# Reading a nanobody interface with MsrA

A catalytic cysteine, surrounded by aromatic side chains, marks the active site of bacterial peptide methionine sulfoxide reductase MsrA, an enzyme that repairs oxidized methionine. MsrA is our target, and our binder is a nanobody. Every structure and binding outcome here is a computer prediction, not a measurement.

Target: MEKEAIFAGGCFWCIEAAFVDMEGVLEVTSGYTDHYEAVKVVYDPDKVAYEKLLERFWQQIDPTDPNGQFADVGPQYRTAIFYADDAQKRAAEKSRDELDRSGKFEEPIVTEILPVGEFYPAEDYHQEYYRKNPTHYKLYKAGSGREGYIKKTWGKD

Starting nanobody: QVQLQESGGGLVQAGGSLRLSCAASGTIFGLGTSGWYRQAPGKERELVASINIAGLPWYADSVKGRFTISRDNAKNTVYLQMNSLKPEDTAVYYCAVYIRFGIGGLPPGYYWGQGTQVTVSS

A model of the two together, with the target as the first chain:
């Protein structure tokens, strides 16, 4: 039985790329919900738990930035988790509370936890951008500051 | 390169309405998030409304319910309908588009208009 998770983490090219390699993730679509750039992740809950999707999401963002993500400033680049049901809401709140209590960040976590609304897929040219335009994607991710932030904060590339 | 030009500013009494237009010299508004910013004397420039590529708007709390942003891609124009104007809305209004991806052969970054004065008298 497939489930859906929706995340806003700034540039949807980067957030899409972060999920496509996870076992149990069946489809990742870049798009828009409300004013946000977002991704919709279709997953098999028997193969990957929602909590694992949350862990992956937190590792991709600066959750303390109220104005955007890295070089991308504006309300469309603010971070949010969109819950489809109470179980997702509680899991998201729990993961945010645990991350906040971890002491990993010196500033408050400002990532919103919001009910899911309508999701509008972006045009096909945006989908799988990391694969279709790998040189430009790599330059963008590095030049935006996201890649360096992830390495500094989480010890990963 | 692509230039943005605002029009429709002016002097209006409190409670009145104005409609600002932002015309582009080339195709840009469907390629990035468009916004209206304002700057009153002695204050920082602030975003008051934006509209993304999908046509979904965002509004600052100070203007919600009074201002409406819209976009006409065929006319290369973004609009700001401003109703129930208050003296606090007095500012120079700027349109801008943020191009993140280098799409459409445009360098990434902000593209700004020159601004249009809106003055709301009490």
């Amino acid at each position: 039985m497939e489930k859906e998770a929706i995340f806003a983490g700034g540039c949807f090219w980067c957030i899409e790329a972060a999920f496509v390699d996870m076992e149990g993730v069946l489809e990742v679509t870049s798009g828009y919900t409300d004013h946000y750039e977002a991704v919709k992740v279709v997953y098999d809950p028997d193969k990957v738990a929602y909590e694992k999707l949350l862990e992956r999401f937190w590792q991709q963002i600066d959750p303390t930035d109220p104005n955007g993500q890295f070089a991308d400033v504006g309300p469309q680049y603010r971070t949010a988790i969109f819950y489809a049901d109470d179980a997702q809401k509680r899991a998201a709140e729990k993961s945010r509370d645990e991350l906040d209590r971890s002491g990993k960040f010196e500033e408050p976590i400002v990532t919103e936890i919001l009910p899911v609304g309508e999701f509008y897929p972006a045009e096909d040219y945006h989908q799988e951008y990391y694969r279709k335009n790998p040189t430009h994607y790599k330059l963008y991710k590095a030049g935006s500051g996201r890649e360096g932030y992830i390495k500094k904060t989480w010890g990963k590339d | 390169q692509v230039q943005l030009q605002e029009s429709g500013g002016g002097l209006v009494q409190a409670g009145g309405s104005l409609r600002l237009s932002c015309a582009a010299s080339g195709t840009i508004f469907g390629l990035g998030t468009s916004g209206w910013y304002r700057q009153a004397p002695g204050k920082e420039r602030e975003l008051v409304a934006s509209i993304n590529i999908a046509g979904l708007p965002w509004y600052a709390d100070s203007v919600k319910g009074r201002f409406t942003i819209s976009r006409d891609n065929a006319k290369n124009t973004v609009y700001l309908q401003m109703n129930s104007l208050k003296p606090e809305d007095t500012a120079v209004y700027y349109c801008a588009v943020y191009i993140r991806f280098g799409i459409g052969g445009l360098p990434p970054g902000y593209y700004w208009g020159q601004g249009t004065q809106v003055t709301v008298s009490s």

Numbering is sequential along each chain, not by an antibody scheme. Each variant mutates the template, the best binder so far, and is compared with it.

## Pro57→Lys

True or false: Pro57→Lys strengthens binding.

Result: False; predicted binding is far weaker, and the template stays. Pro57, in the binder's CDR2 loop, only grazes target Asp34 and His35. The lysine variant cannot be placed reliably, so contacts offer no explanation.

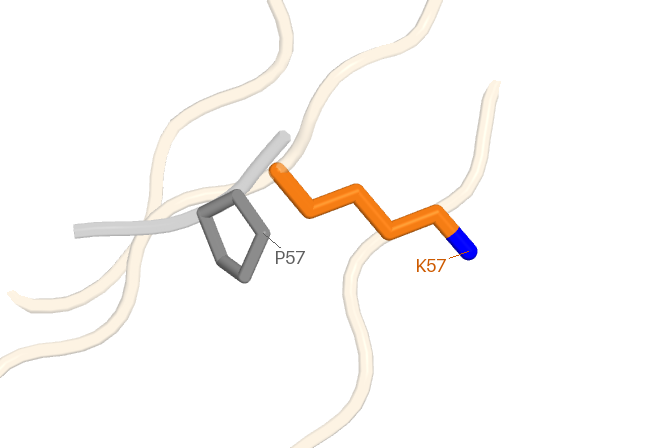
Pro57→Lys, with the old side chain gray and the new orange; target residues, blue in these close-ups, are too distant to appear here. Dashes in these pictures mark polar contacts in a single prediction; the text counts only contacts that most of the models share.

## Arg100→Val

What does Arg100→Val do to affinity?

Result: It lowers predicted affinity sharply. In CDR3, Arg100 lies against target Cys11 and Tyr140 and forms a salt bridge with Glu37. The valine variant has no dependable placement, plausibly because a short, uncharged side chain cannot replace that reach and charge. We keep arginine.

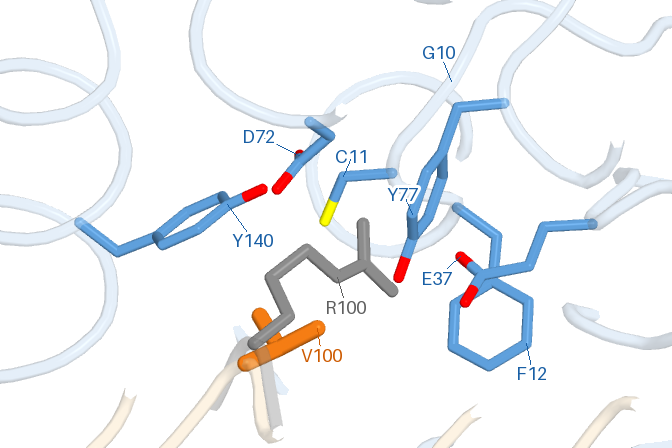
Arg100→Val laid onto the template's pose, near target Cys11, Glu37 and Tyr140.

## Ala54→Pro

Is binding gained or reduced with Ala54→Pro?

Result: Gained, by a large predicted margin, and this becomes the template. CDR2's Ala54 touches target Tyr32; proline meets both Tyr32 and Tyr120. Its ring probably suits these aromatic surfaces while stiffening the loop.

Elsewhere, binder Phe101 gains contact with target Tyr125. The gain comes despite binder Thr33 losing its packing with Gln76, Tyr98 its hydrogen bond to Asp72, and Arg100 its contact with Cys11.

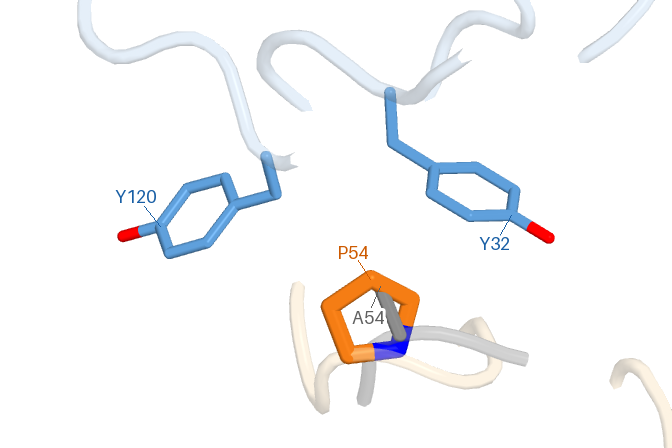
Ala54→Pro beside target Tyr32 and Tyr120.

## Arg100→Lys

Would you say Arg100→Lys tends to improve or spoil binding?

Result: It tends to spoil predicted binding, so arginine stays. Lysine preserves the salt bridge to target Glu37 but rests against Cys11 instead of Trp13. Charge alone seems insufficient in this template; arginine's flat guanidinium group may fit the tryptophan better.

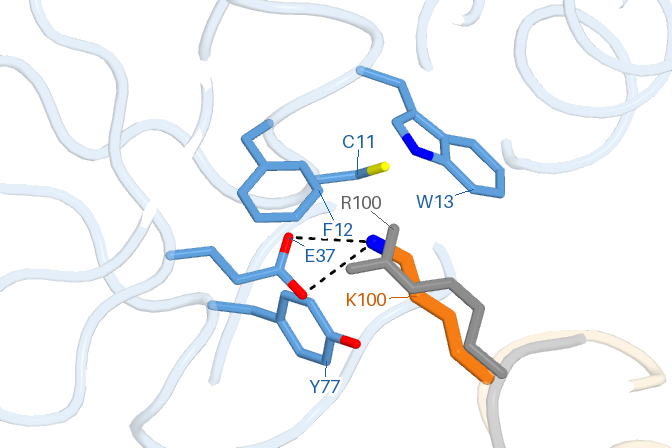
Arg100→Lys near target Cys11, Trp13 and Glu37.

## Ile53→Pro

True or false: Ile53→Pro strengthens binding.

Result: True, predicted binding improves, and the mutation is carried forward. Isoleucine merely brushes target Tyr32, whereas proline settles against it. Consecutive prolines may hold CDR2 in a shape that fits this tyrosine. Binder Phe101 also trades its packing against target Tyr125 for a backbone hydrogen bond to it.

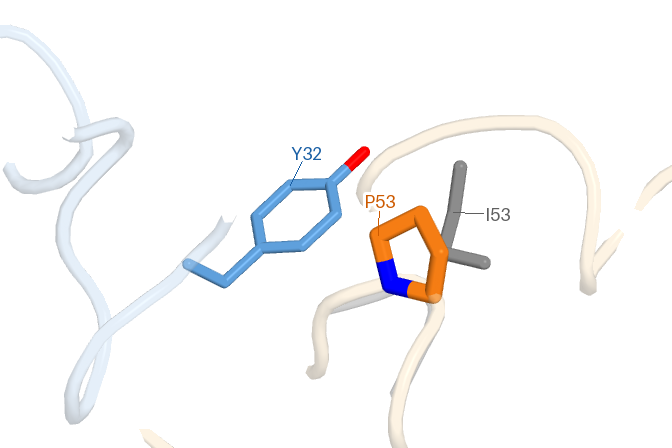
Ile53→Pro beside target Tyr32.

## Arg100→His

What does Arg100→His do to affinity?

Result: It lowers predicted affinity, and the template stands. Histidine still meets target Trp13, but the Glu37 salt bridge disappears, as does binder Phe101's hydrogen bond to Tyr125. Shorter and mostly neutral, histidine is probably a poor partner for the glutamate.

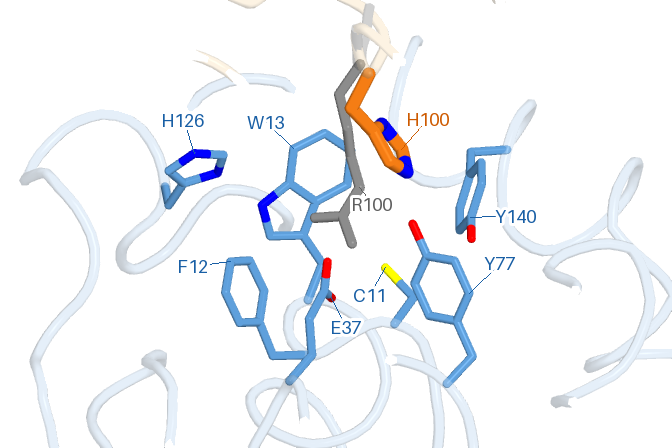
Arg100→His near target Trp13 and Glu37.

## Arg100→Lys with Pro53 present

Is binding gained or reduced with Arg100→Lys in the current template?

Result: Neither; predicted binding is about the same, and arginine stays. This time lysine keeps both the Glu37 salt bridge and the Trp13 contact on the target, although binder Phe101 loses its hydrogen bond. Holding both partners may explain why lysine is now tolerated.

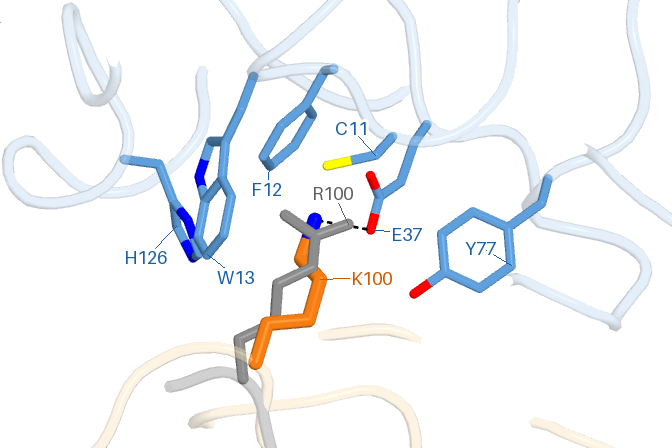
Arg100→Lys near target Trp13, Glu37 and Tyr77.

## Asn52→Tyr + Tyr98→Asp + Ile103→Val

Do Asn52→Tyr + Tyr98→Asp + Ile103→Val together improve or spoil binding?

Result: They spoil predicted binding badly, and none is kept. In the template, CDR2's Asn52 hydrogen-bonds to the backbone of target Asp34. In CDR3, Tyr98 skims target Asp72 and Tyr77, while Ile103 lies against Tyr125 and His126. The variant's position is uncertain, and we cannot single out a culprit.

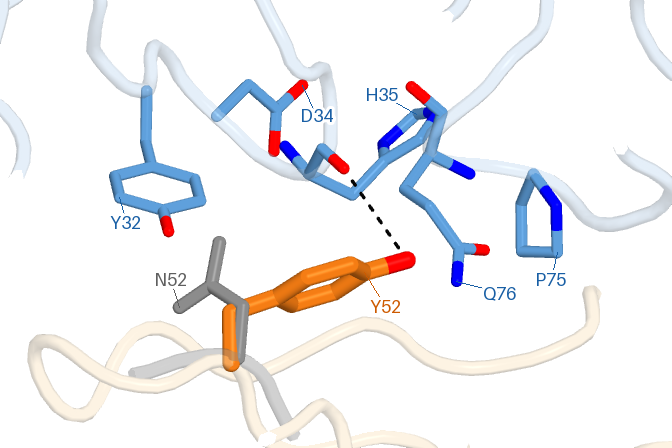
Asn52→Tyr near target Tyr32, Asp34 and His35.

## Pro53→Ser + Tyr98→Arg + Arg100→Pro

True or false: Pro53→Ser + Tyr98→Arg + Arg100→Pro strengthens binding.

Result: False; predicted binding falls steeply, so the template stays. Ser53 still touches target Tyr32. Arg98 gains a salt bridge with target Asp72, and both packs against and hydrogen-bonds to Tyr77. Binder Phe101 picks up Trp13 and Tyr140 but loses its hydrogen bond.

Pro100, however, holds no lasting contact, abandoning target Trp13 and Glu37. That is a likely cause, given the other mutations at 100, though this variant cannot isolate it.

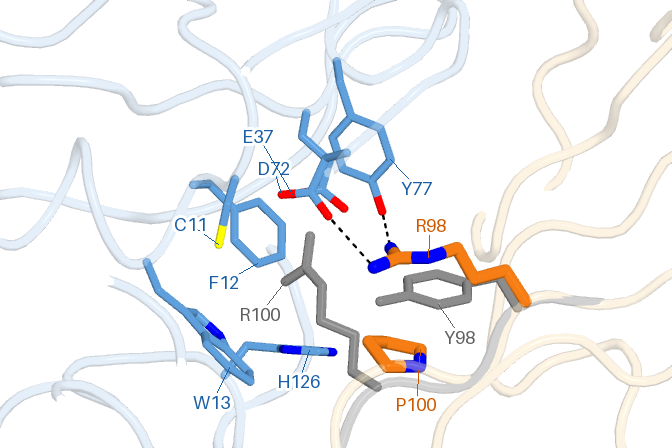
Arg100→Pro and Tyr98→Arg near target Trp13, Glu37, Asp72 and Tyr77.

## Gly102→Tyr

What does Gly102→Tyr do to affinity?

Result: Nothing meaningful; predicted affinity holds steady, and glycine stays. CDR3's Gly102 hardly reaches target Tyr125, and tyrosine finds no stable partner. Binder Arg100 gains contact with target Tyr140, while Phe101 gains packing with Trp13 and Tyr125 but loses His136 and its hydrogen bond. These exchanges may cancel.

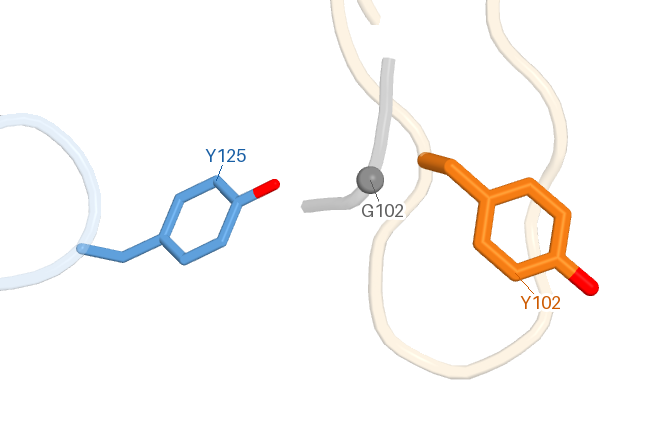
Gly102→Tyr near target Tyr125.

## Pro57→Ile

Is binding gained or reduced with Pro57→Ile?

Result: Reduced, and greatly so in the prediction; proline stays. Both side chains only graze target Asp34 and His35, so contacts do not explain the drop. An effect on loop shape in this template is one possibility.

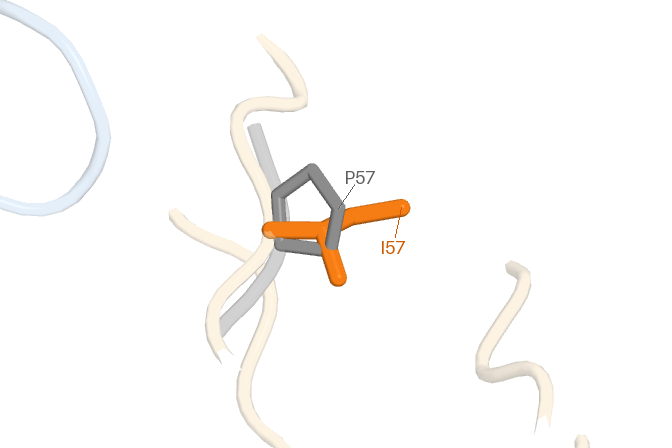
Pro57→Ile, with no target residue close enough to draw.

## Tyr98→Glu + Gly102→Tyr + Ile103→Pro

Would you expect Tyr98→Glu + Gly102→Tyr + Ile103→Pro to improve or spoil binding?

Result: They improve predicted binding, and all three enter the template. Glu98 turns a glancing contact with target Tyr77 into packing and a hydrogen bond, despite sitting near the like-charged Asp72. Tyr102 now rests against target Tyr125, as does Pro103, which gives up isoleucine's contact with His126.

Binder Arg100 adds target Tyr77, and Phe101 again exchanges His136 and its hydrogen bond for packing with Trp13 and Tyr125. CDR3 may fit the aromatic rim better overall, but no single mutation earns the credit; Gly102→Tyr alone made little difference.

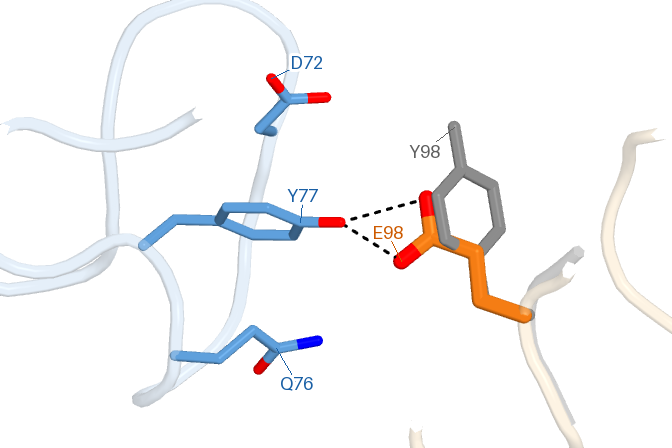
Tyr98→Glu near target Asp72, Gln76 and Tyr77.

## Leu56→Arg

True or false: Leu56→Arg strengthens binding.

Result: False; predicted binding is essentially unchanged, and leucine stays. Either CDR2 side chain lies against target Asp34 and Tyr120. Arginine forms no salt bridge with the aspartate, so its hydrocarbon stem may simply stand in for leucine.

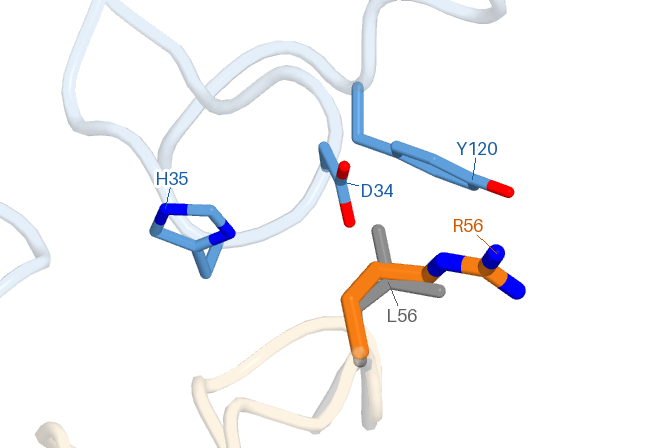
Leu56→Arg near target Asp34, His35 and Tyr120.

## Pro57→Leu

What does Pro57→Leu do to affinity?

Result: Very little to predicted affinity, so proline stays. Leucine likewise skims target Asp34 and His35, while binder Thr33 loses packing with Gln76. Contacts do not reveal why leucine is tolerated when lysine and isoleucine were not; both the side chain and the template differ.

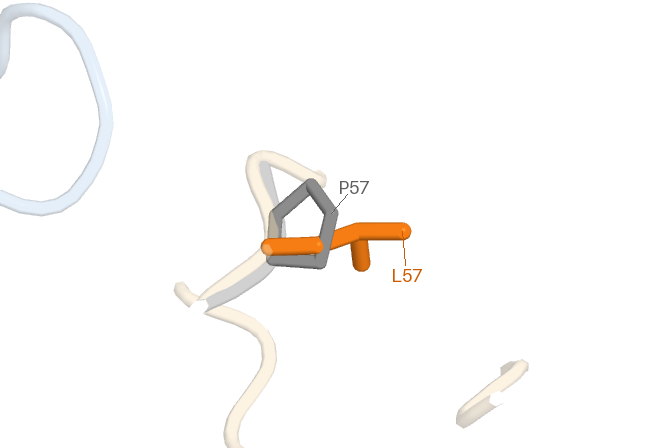
Pro57→Leu, with no target residue within drawing range.

## Phe101→Tyr

Is binding gained or reduced with Phe101→Tyr?

Result: Neither, according to the prediction, and phenylalanine stays. Both rings nestle against target Trp13, Tyr125 and Tyr129. The ring appears to do the work, with the added hydroxyl finding no hydrogen bond to the target.

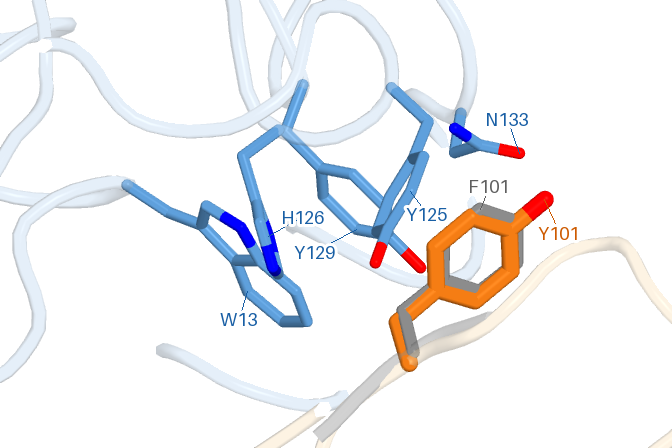
Phe101→Tyr among target Trp13, Tyr125 and Tyr129.

## Pro107→Glu

Does Pro107→Glu tend to improve or spoil binding?

Result: It seems to do neither to predicted binding, and the template stands. Neither side chain at this CDR3 position maintains contact with the target, which probably leaves the new charge little to act on.

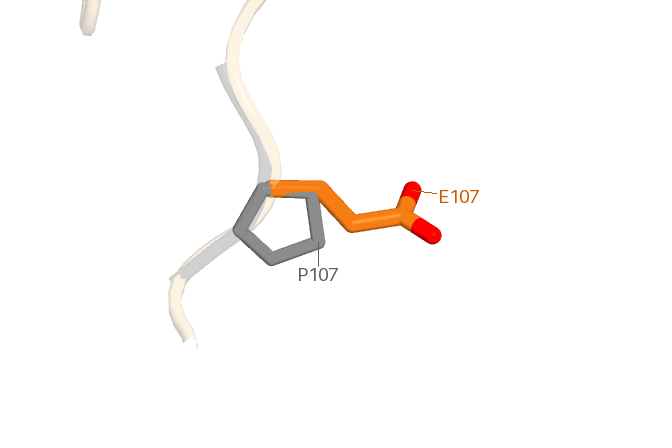
Pro107→Glu, with no target residue near enough to show.

## What this target wants

The best design carries Ile53→Pro + Ala54→Pro + Tyr98→Glu + Gly102→Tyr + Ile103→Pro. Its interface is modelled with confidence, and its predicted binding is far better than the start's.

Final nanobody: QVQLQESGGGLVQAGGSLRLSCAASGTIFGLGTSGWYRQAPGKERELVASINPPGLPWYADSVKGRFTISRDNAKNTVYLQMNSLKPEDTAVYYCAVEIRFYPGGLPPGYYWGQGTQVTVSS

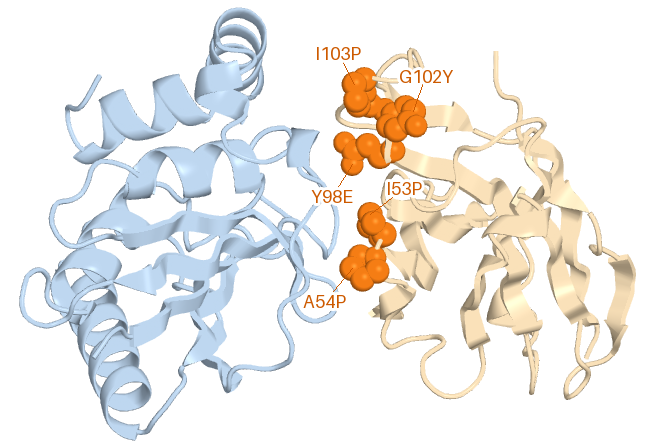
The final complex, with the target pale blue, the binder pale orange and side chains that differ from the start as orange spheres.

The predictions favor a long, positive side chain at binder position 100, preferably arginine, pairing with target Glu37 beside Cys11, Trp13 and Tyr77. They accept either phenylalanine or tyrosine at 101, against target Trp13, Tyr125 and Tyr129. Binder Glu98, Tyr102 and Pro103 are favored as a set, engaging target Tyr77 and Tyr125.

In CDR2, the predictions favor prolines at 53 and 54 against target Tyr32, with Pro54 also reaching Tyr120; leucine or arginine serves at 56. Binder Asn52 holds the target's Asp34 backbone, Trp58 meets His35 and Pro75, Leu47 meets Pro75, and Thr33 meets Gln76, though none was mutated alone.

The predictions argue against short or uncharged residues at 100, and against casually replacing Pro57, however little it touches the target.